# Mutating a nanobody against a GIY-YIG nuclease superfamily protein

The surface this nanobody covers is a patch of strands and flanking helices, largely hydrophobic with charged residues around it. It belongs to a GIY-YIG nuclease superfamily protein from Candidatus Lokiarchaeota.

Target sequence: MPLYYVYILKCENIKNGNVSLYTGSTQDLMKRFEQHRKGVGGAKYTRGKKLELVYFETHLTRSDVMKREYEIKSYTSSKKWEIVDEFQKKMEDSKSK

Starting nanobody: QVQLQESGGGLVQAGGSLRLSCAASGSITSNSIVGWYRQAPGKEREFVAAILLGRYTIYADSVKGRFTISRDNAKNTVYLQMNSLKPEDTAVYYCAVLFLYPLDGLYWGQGTQVTVSS

The predicted pose of the binder on its target:
């Protein structure tokens, strides 16, 4: 069964330090991150920016991941940061041993 | 800065087994996605297996039931146990680590050749 990811990148403009969040989906998270770094495969928005993966979740179907991506893209910046912070806190808890 | 080094590749007959290792020079924690990819000549690199956040394993359909990904945190090493090998499994195998914030980025190993002969 293929796995689908919805993810959020933290994007920093190197020259002025401005930070934004990019939401996307993919079947291959490592390949997609590489495309974002190179600015290929429709990833021109993130070209030339410092990129960090700050959030992801998995879905079993293309329909579910597309619905979730649309939902996250409709969130305010504040709401997106809220889900990112909750995810990061869960990872902090799992790092203890 | 993390360096990844694969080992354990080689020539094996169909039906045989190999175990690949990926040694990391830096810590590979639960705060990462660790995986194996492979690339056959003339083809794009394709996903094989991954461990998400140190505990969830996923596999490409073509290898499910035959390959097992694992890791040894004390040795900072990731493994790919490959059983029931087929000629179609012939490829260069790469390990990769994608760190989540606050760590930086995606790192690839140099690759190890696996050749499965009939």
């Amino acid at each position: 069964m293929p796995l689908y990811y919805v993810y959020i990148l933290k994007c920093e403009n190197i020259k002025n330090g401005n930070v934004s969040l990019y939401t996307g989906s993919t079947q291959d998270l490592m390949k997609r991150f590489e495309q974002h770094r190179k600015g290929v495969g429709g990833a021109k928005y993130t070209r030339g920016k410092k990129l960090e993966l700050v959030y992801f979740e998995t879905h079993l179907t293309r329909s579910d991941v597309m619905k979730r991506e649309y939902e996250i893209k409709s969130y305010t910046s504040s709401k997106k940061w809220e889900i990112v912070d909750e995810f990061q806190k869960k990872m902090e808890d799992s790092k203890s041993k | 800065q993390v360096q990844l080094q694969e080992s354990g590749g080689g020539l094996v007959q169909a039906g045989g087994s190999l175990r690949l290792s990926c040694a990391a020079s830096g810590s590979i924690t639960s705060n990462s996605i660790v995986g194996w990819y492979r690339q056959a000549p003339g083809k794009e690199r394709e996903f094989v297996a991954a461990i998400l956040l140190g505990r969830y394993t996923i596999y490409a359909d073509s290898v499910k039931g035959r390959f097992t990904i694992s890791r040894d945190n004390a040795k900072n090493t990731v493994y790919l146990q490959m059983n029931s090998l087929k000629p179609e499994d012939t490829a260069v195998y790469y390990c990769a680590v994608l760190f989540l914030y606050p760590l930086d980025g995606l790192y690839w190993g140099q690759g190890t050749q696996v050749t499965v002969s009939s």

Nothing here is measured: the structures are computed, and each outcome comes from comparing predicted interfaces. Numbering runs sequentially along each chain, without an antibody numbering scheme. Mutations are always in the binder, and each design is compared with the reference, the best design so far.

## L53->P and Y101->F

Is predicted binding lower or higher after L53->P and Y101->F? Much higher, and this becomes the reference.

In CDR2, proline rests on the target's F56 just as leucine does. In CDR3, F101 keeps the backbone hydrogen bond to the target's L53 and the packing on V54 and Q88, while trading E52 for F87 and M91. Shedding the hydroxyl plausibly suits those greasy neighbours, though the mutations share the credit. Binder Y56 also gains contact with target L3, and binder L103 with K50 and L51.

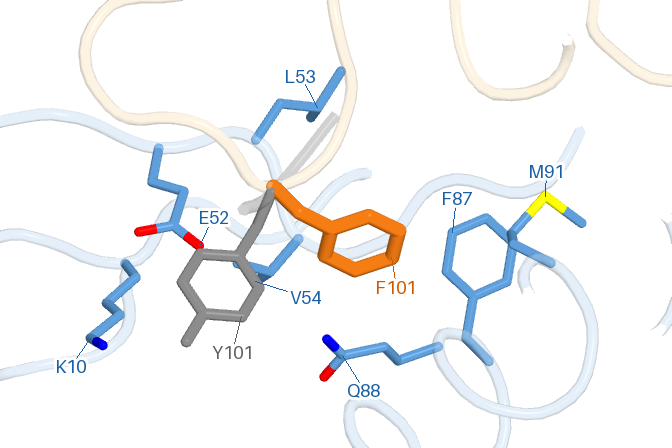
Y101->F near target V54, F87, Q88 and M91, with the old side chain gray, the new one orange and target residues blue. Each close-up shows one of several predicted models, with close polar atoms joined by dashes; the text counts only contacts that most of the models share.

## L52->R and L98->N

If we introduce L52->R and L98->N, does predicted binding go down? Yes, sharply, and the reference stays.

The model cannot place this binder reliably. In the reference, L52 of CDR2 lies against the target's Y5, and L98 of CDR3 nestles among L29, M30, F33 and L53. Burying charged or polar groups there is probably costly.

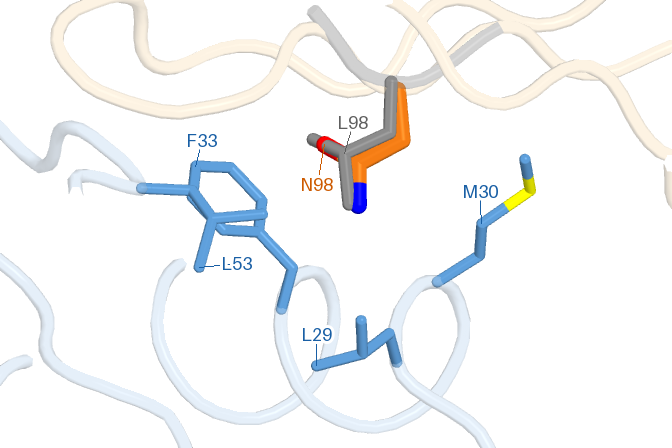
L98->N, laid onto the reference pose, with target L29, M30, F33 and L53.

## T29->S and L103->D

What would you anticipate from T29->S and L103->D? A predicted improvement, and both carry forward.

Position 29, in CDR1, only grazes the target's K95 either way. D103 gives up leucine's contact with target L51 but forms a salt bridge with K50. That pairing may help, although it puts a negative charge near the target's E52.

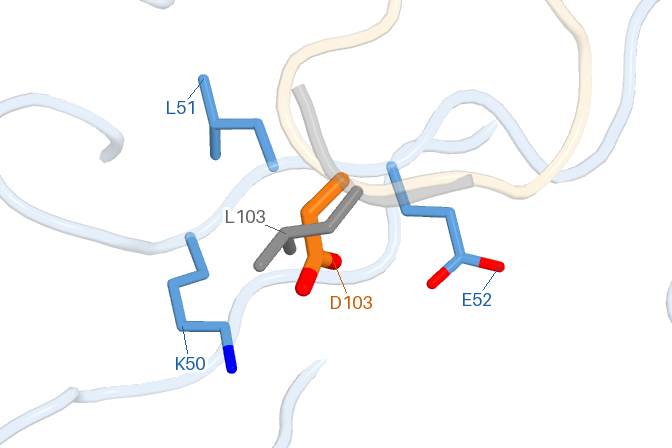
L103->D beside target K50, L51 and E52.

## P53->L and L106->R

Is a design with P53->L and L106->R expected to keep, gain or lose binding? It is likely to lose a great deal, so neither is kept.

No dependable pose emerges. The reference's L106, in CDR3, packs against target M30, F33, E34 and R37, and arginine would bring positive charge to hydrophobic residues and another arginine. That makes it the likelier cause, since leucine at 53 is compatible with a pose in the starting design.

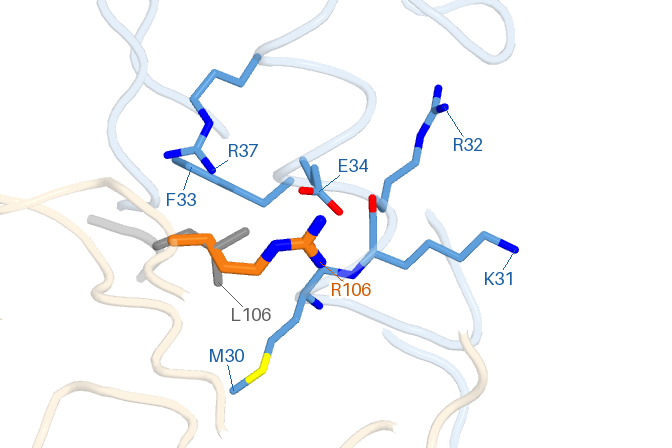
L106->R, laid onto the reference pose, with target M30, F33, E34 and R37.

## I58->L and D104->N

How would I58->L and D104->N change engagement with the target? They greatly weaken it in the model and are dropped.

Either residue at binder position 58 touches the target's L3. Neutral N104, however, loses aspartate's salt bridge to target R37, although it still hydrogen-bonds to the L51 backbone. Binder F101 also loses its backbone bond to target L53, and D103 its packing on K50, suggesting that D104 helps position CDR3.

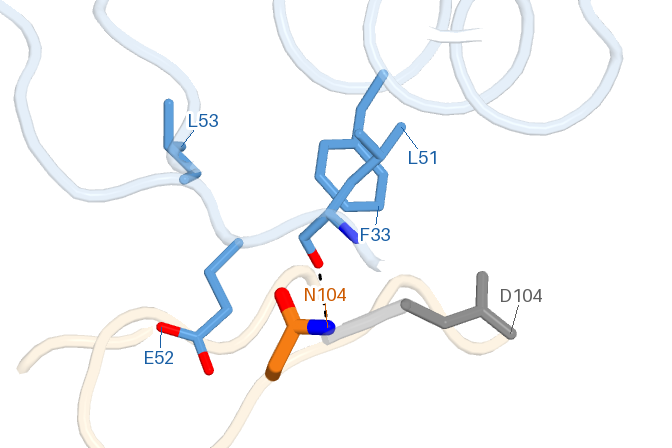
D104->N, with the old binder laid onto the new pose, near target F33, L51, E52 and L53.

## P102->A and D103->V

Is computed binding lower or higher after P102->A and D103->V? Higher, making this the new reference.

Binder position 102 just skims target L51 and E52 in both forms. V103 still packs on K50, losing both the salt bridge and the like charge near E52. Relieved repulsion or a more flexible loop could help, but the contacts do not explain why aspartate's design outranks leucine's and then yields to valine's.

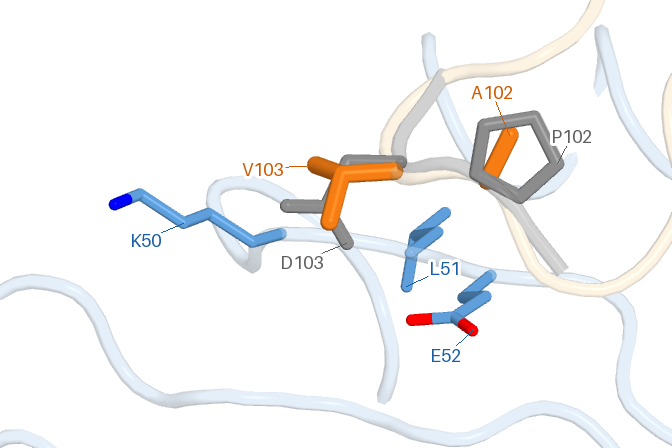
D103->V and P102->A beside target K50, L51 and E52.

## S30->N and Y56->E

With S30->N and Y56->E, does predicted binding fall? No, it holds about steady, and the reference stands.

Binder position 30 shifts from brushing the target's K95 to brushing S94. E56 retains only a trace of tyrosine's packing on target L3, so that contact appears dispensable.

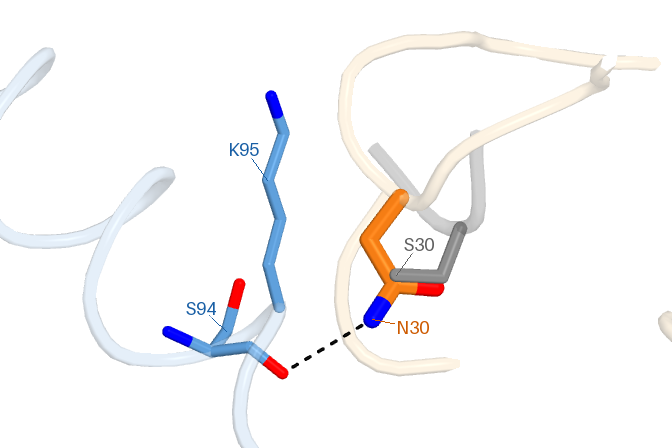
S30->N near target S94 and K95.

## A102->R and L106->Q

What would you expect from A102->R and L106->Q? Essentially no predicted change, and neither is adopted.

R102 stays at the fringe of target L51 and E52. Q106 loses leucine's contacts with R37 but still packs on M30, F33 and E34, adding a hydrogen bond to the M30 backbone. This site apparently accepts a neutral polar side chain.

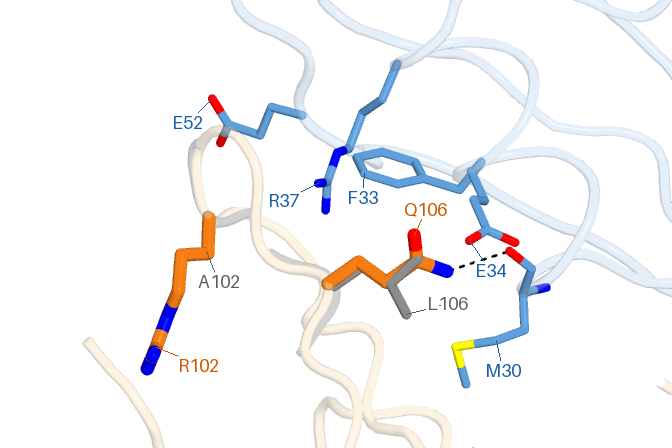
L106->Q and A102->R with target M30, F33, E34, R37 and E52.

## P53->F and A96->M

Should P53->F and A96->M keep, gain or lose binding? A large loss is predicted, and both are discarded.

The partners are unchanged: target F56 for position 53, and M30 for position 96 at the base of CDR3. Binder N31 loses target M91, while binder E44 gains a salt bridge to K31. The bulkier side chains may push the nanobody out of position, though the contacts alone do not show this.

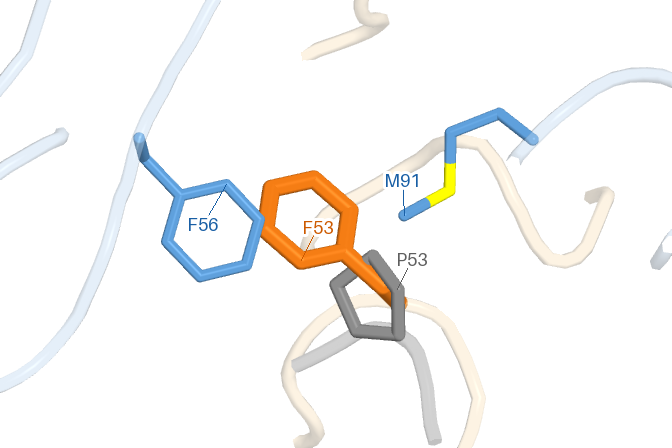
P53->F near target F56 and M91.

## L52->V and L98->I

How do L52->V and L98->I affect modelled engagement? They weaken it, so the reference remains.

V52 touches the target's F56 as well as Y5. I98 keeps M30, F33 and L53 but no longer reaches L29, and binder D104 stops packing on R37. Isoleucine branches closer to the backbone than leucine and may fill this pocket less well.

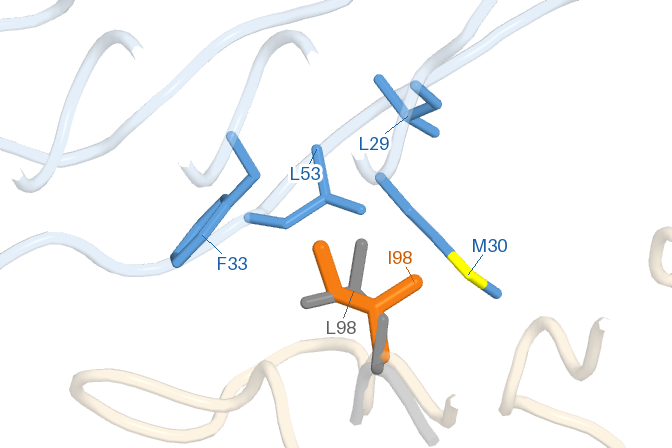
L98->I among target L29, M30, F33 and L53.

## P53->V and Y56->Q

Is predicted binding lower or higher after P53->V and Y56->Q? Neither; it is about the same, and the reference is unchanged.

V53 keeps the target's F56 and adds M91, while Q56 only brushes L3 and T58. Again, the binder's tyrosine seems optional.

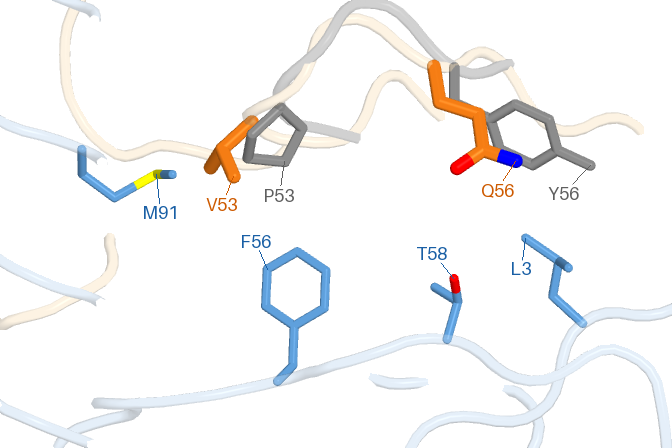
P53->V and Y56->Q near target L3, F56, T58 and M91.

## L98->P and F101->P

If we make L98->P and F101->P, does predicted binding go down? Yes, steeply, and we keep neither.

The model finds no convincing placement. Prolines would remove much of the packing around target M30, F33, F87 and M91. Proline also lacks a backbone NH, which could disrupt position 101's pairing with target L53.

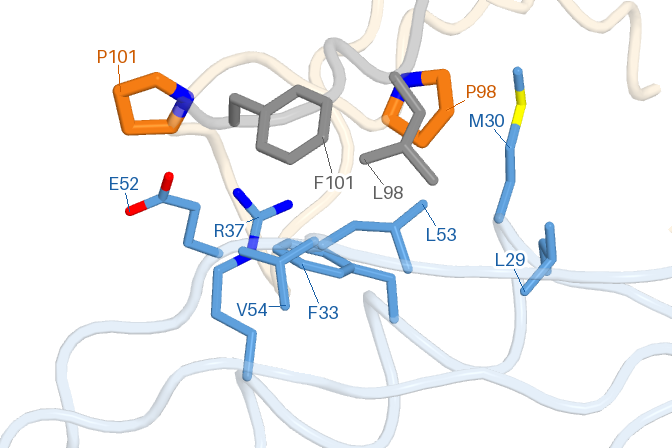
F101->P and L98->P, laid onto the reference pose, with target M30, F33, L53 and V54.

## G35->L and F101->M

What outcome would you anticipate from G35->L and F101->M? A large predicted decline, so both are left behind.

Binder L35 presses on target M30, which glycine hardly reaches, and binder I33 and A96 lose their contacts with it, suggesting crowding. M101 keeps the backbone bond and most of phenylalanine's packing but misses target M91. Either mutation could be responsible.

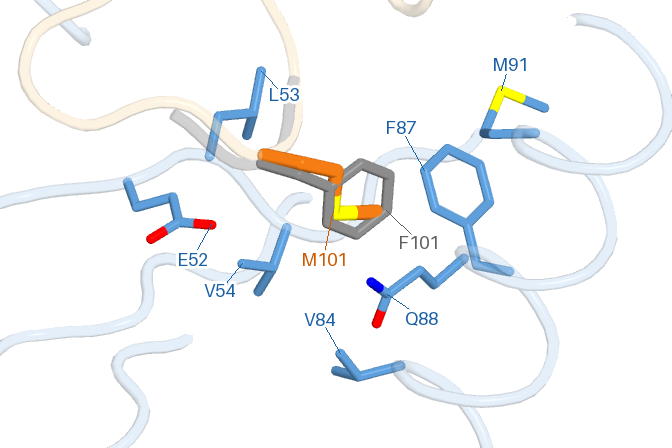
F101->M near target L53, V54, F87, Q88 and M91.

## L52->M and L98->V

Is the L52->M and L98->V design expected to keep, gain or lose binding? It is likely to lose heavily and is set aside.

M52 reaches target Y5 and F56, but the shorter V98 retains only M30. Binder A96 and L106 lose M30, and D104 loses its salt bridge to R37. An underfilled pocket may unsettle the whole loop.

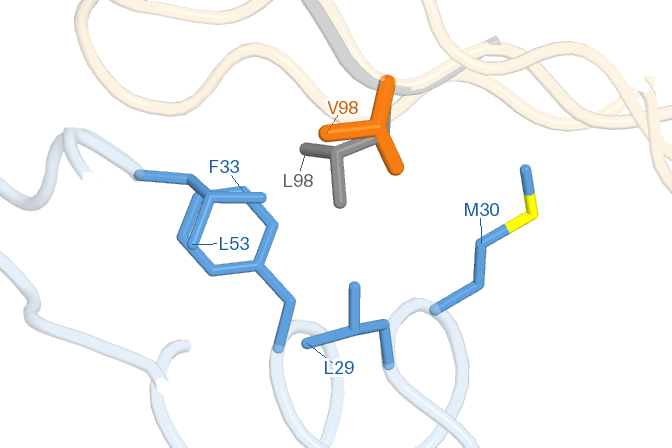
L98->V with target L29, M30, F33 and L53.

## F101->Y and G105->S

How would F101->Y and G105->S change predicted engagement? They weaken it, and the reference holds.

Y101 keeps phenylalanine's contacts and adds a hydrogen bond to the target's Q88 backbone, while S105 grazes F33 and R37. But binder N31 and L100 lose target M91, and D104 exchanges its R37 salt bridge for hydrogen bonds involving backbone. The added bonds apparently do not compensate.

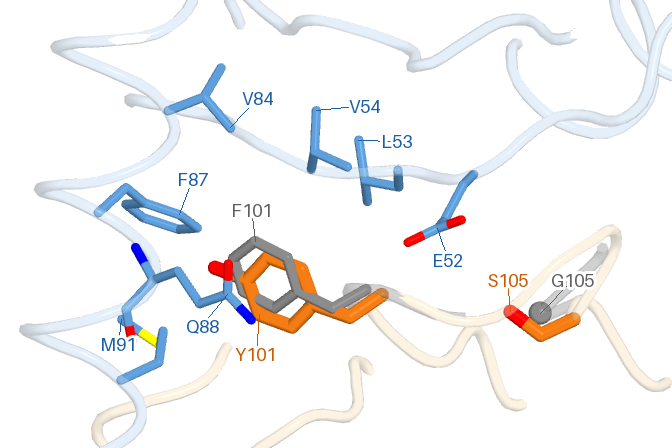
F101->Y and G105->S, with target V54, F87, Q88 and M91.

## L52->I and P53->L

Is computed binding lower or higher after L52->I and P53->L? Essentially the same, so the reference stays.

I52 adds target F56 to Y5, and binder L53 adds M91 to F56, without evident benefit. This tolerance of leucine points toward Y101->F as the source of the first gain and L106->R as the cause of its design's loss, though neither is tested alone.

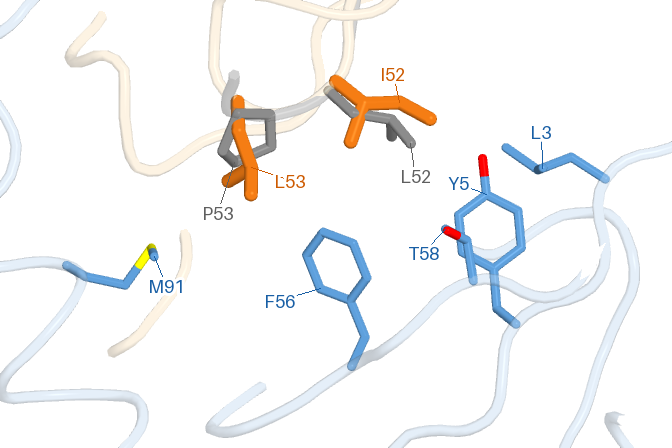
L52->I and P53->L near target Y5, F56 and M91.

## What this target wants

The best design is the reference established by P102->A and D103->V. Relative to the start it carries T29->S, L53->P, Y101->F, P102->A and L103->V, with a confidently modelled interface and much better predicted binding.

Final nanobody: QVQLQESGGGLVQAGGSLRLSCAASGSISSNSIVGWYRQAPGKEREFVAAILPGRYTIYADSVKGRFTISRDNAKNTVYLQMNSLKPEDTAVYYCAVLFLFAVDGLYWGQGTQVTVSS

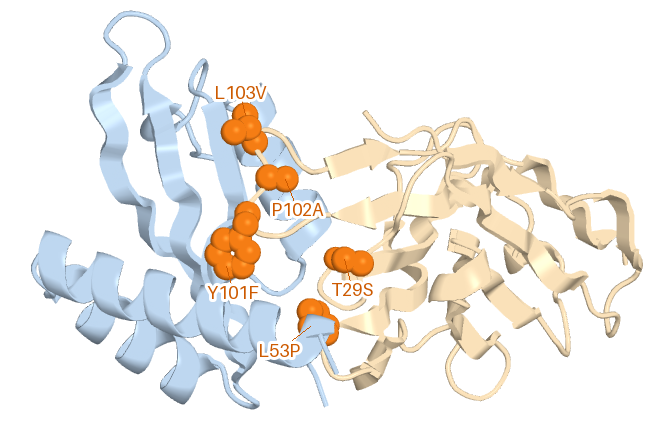
The final complex, with the target pale blue, the binder pale orange and side chains that differ from the start as orange spheres.

The predictions favor an interface carried by CDR3, with the caveat that every mutation comes paired with another. They prefer leucine at binder position 98, filling the pocket of target L29, M30, F33 and L53. Binder L100 and F101 supply hydrophobic packing on F87 and M91, with F101's backbone bonded to target L53. Position 104 favors aspartate, paired with target R37, while 106 takes leucine or glutamine and 103 does well with valine.

Around that core, the models favor medium-sized hydrophobic residues at binder positions 52 and 53, facing target Y5 and F56, and small ones at 35 and 96, facing M30. Binder positions 30, 56 and 102 appear permissive. The predictions argue against crowding the target's M30, shortening or polarizing binder L98, placing proline at 98 or 101, neutralizing D104, and putting arginine at 52 or 106.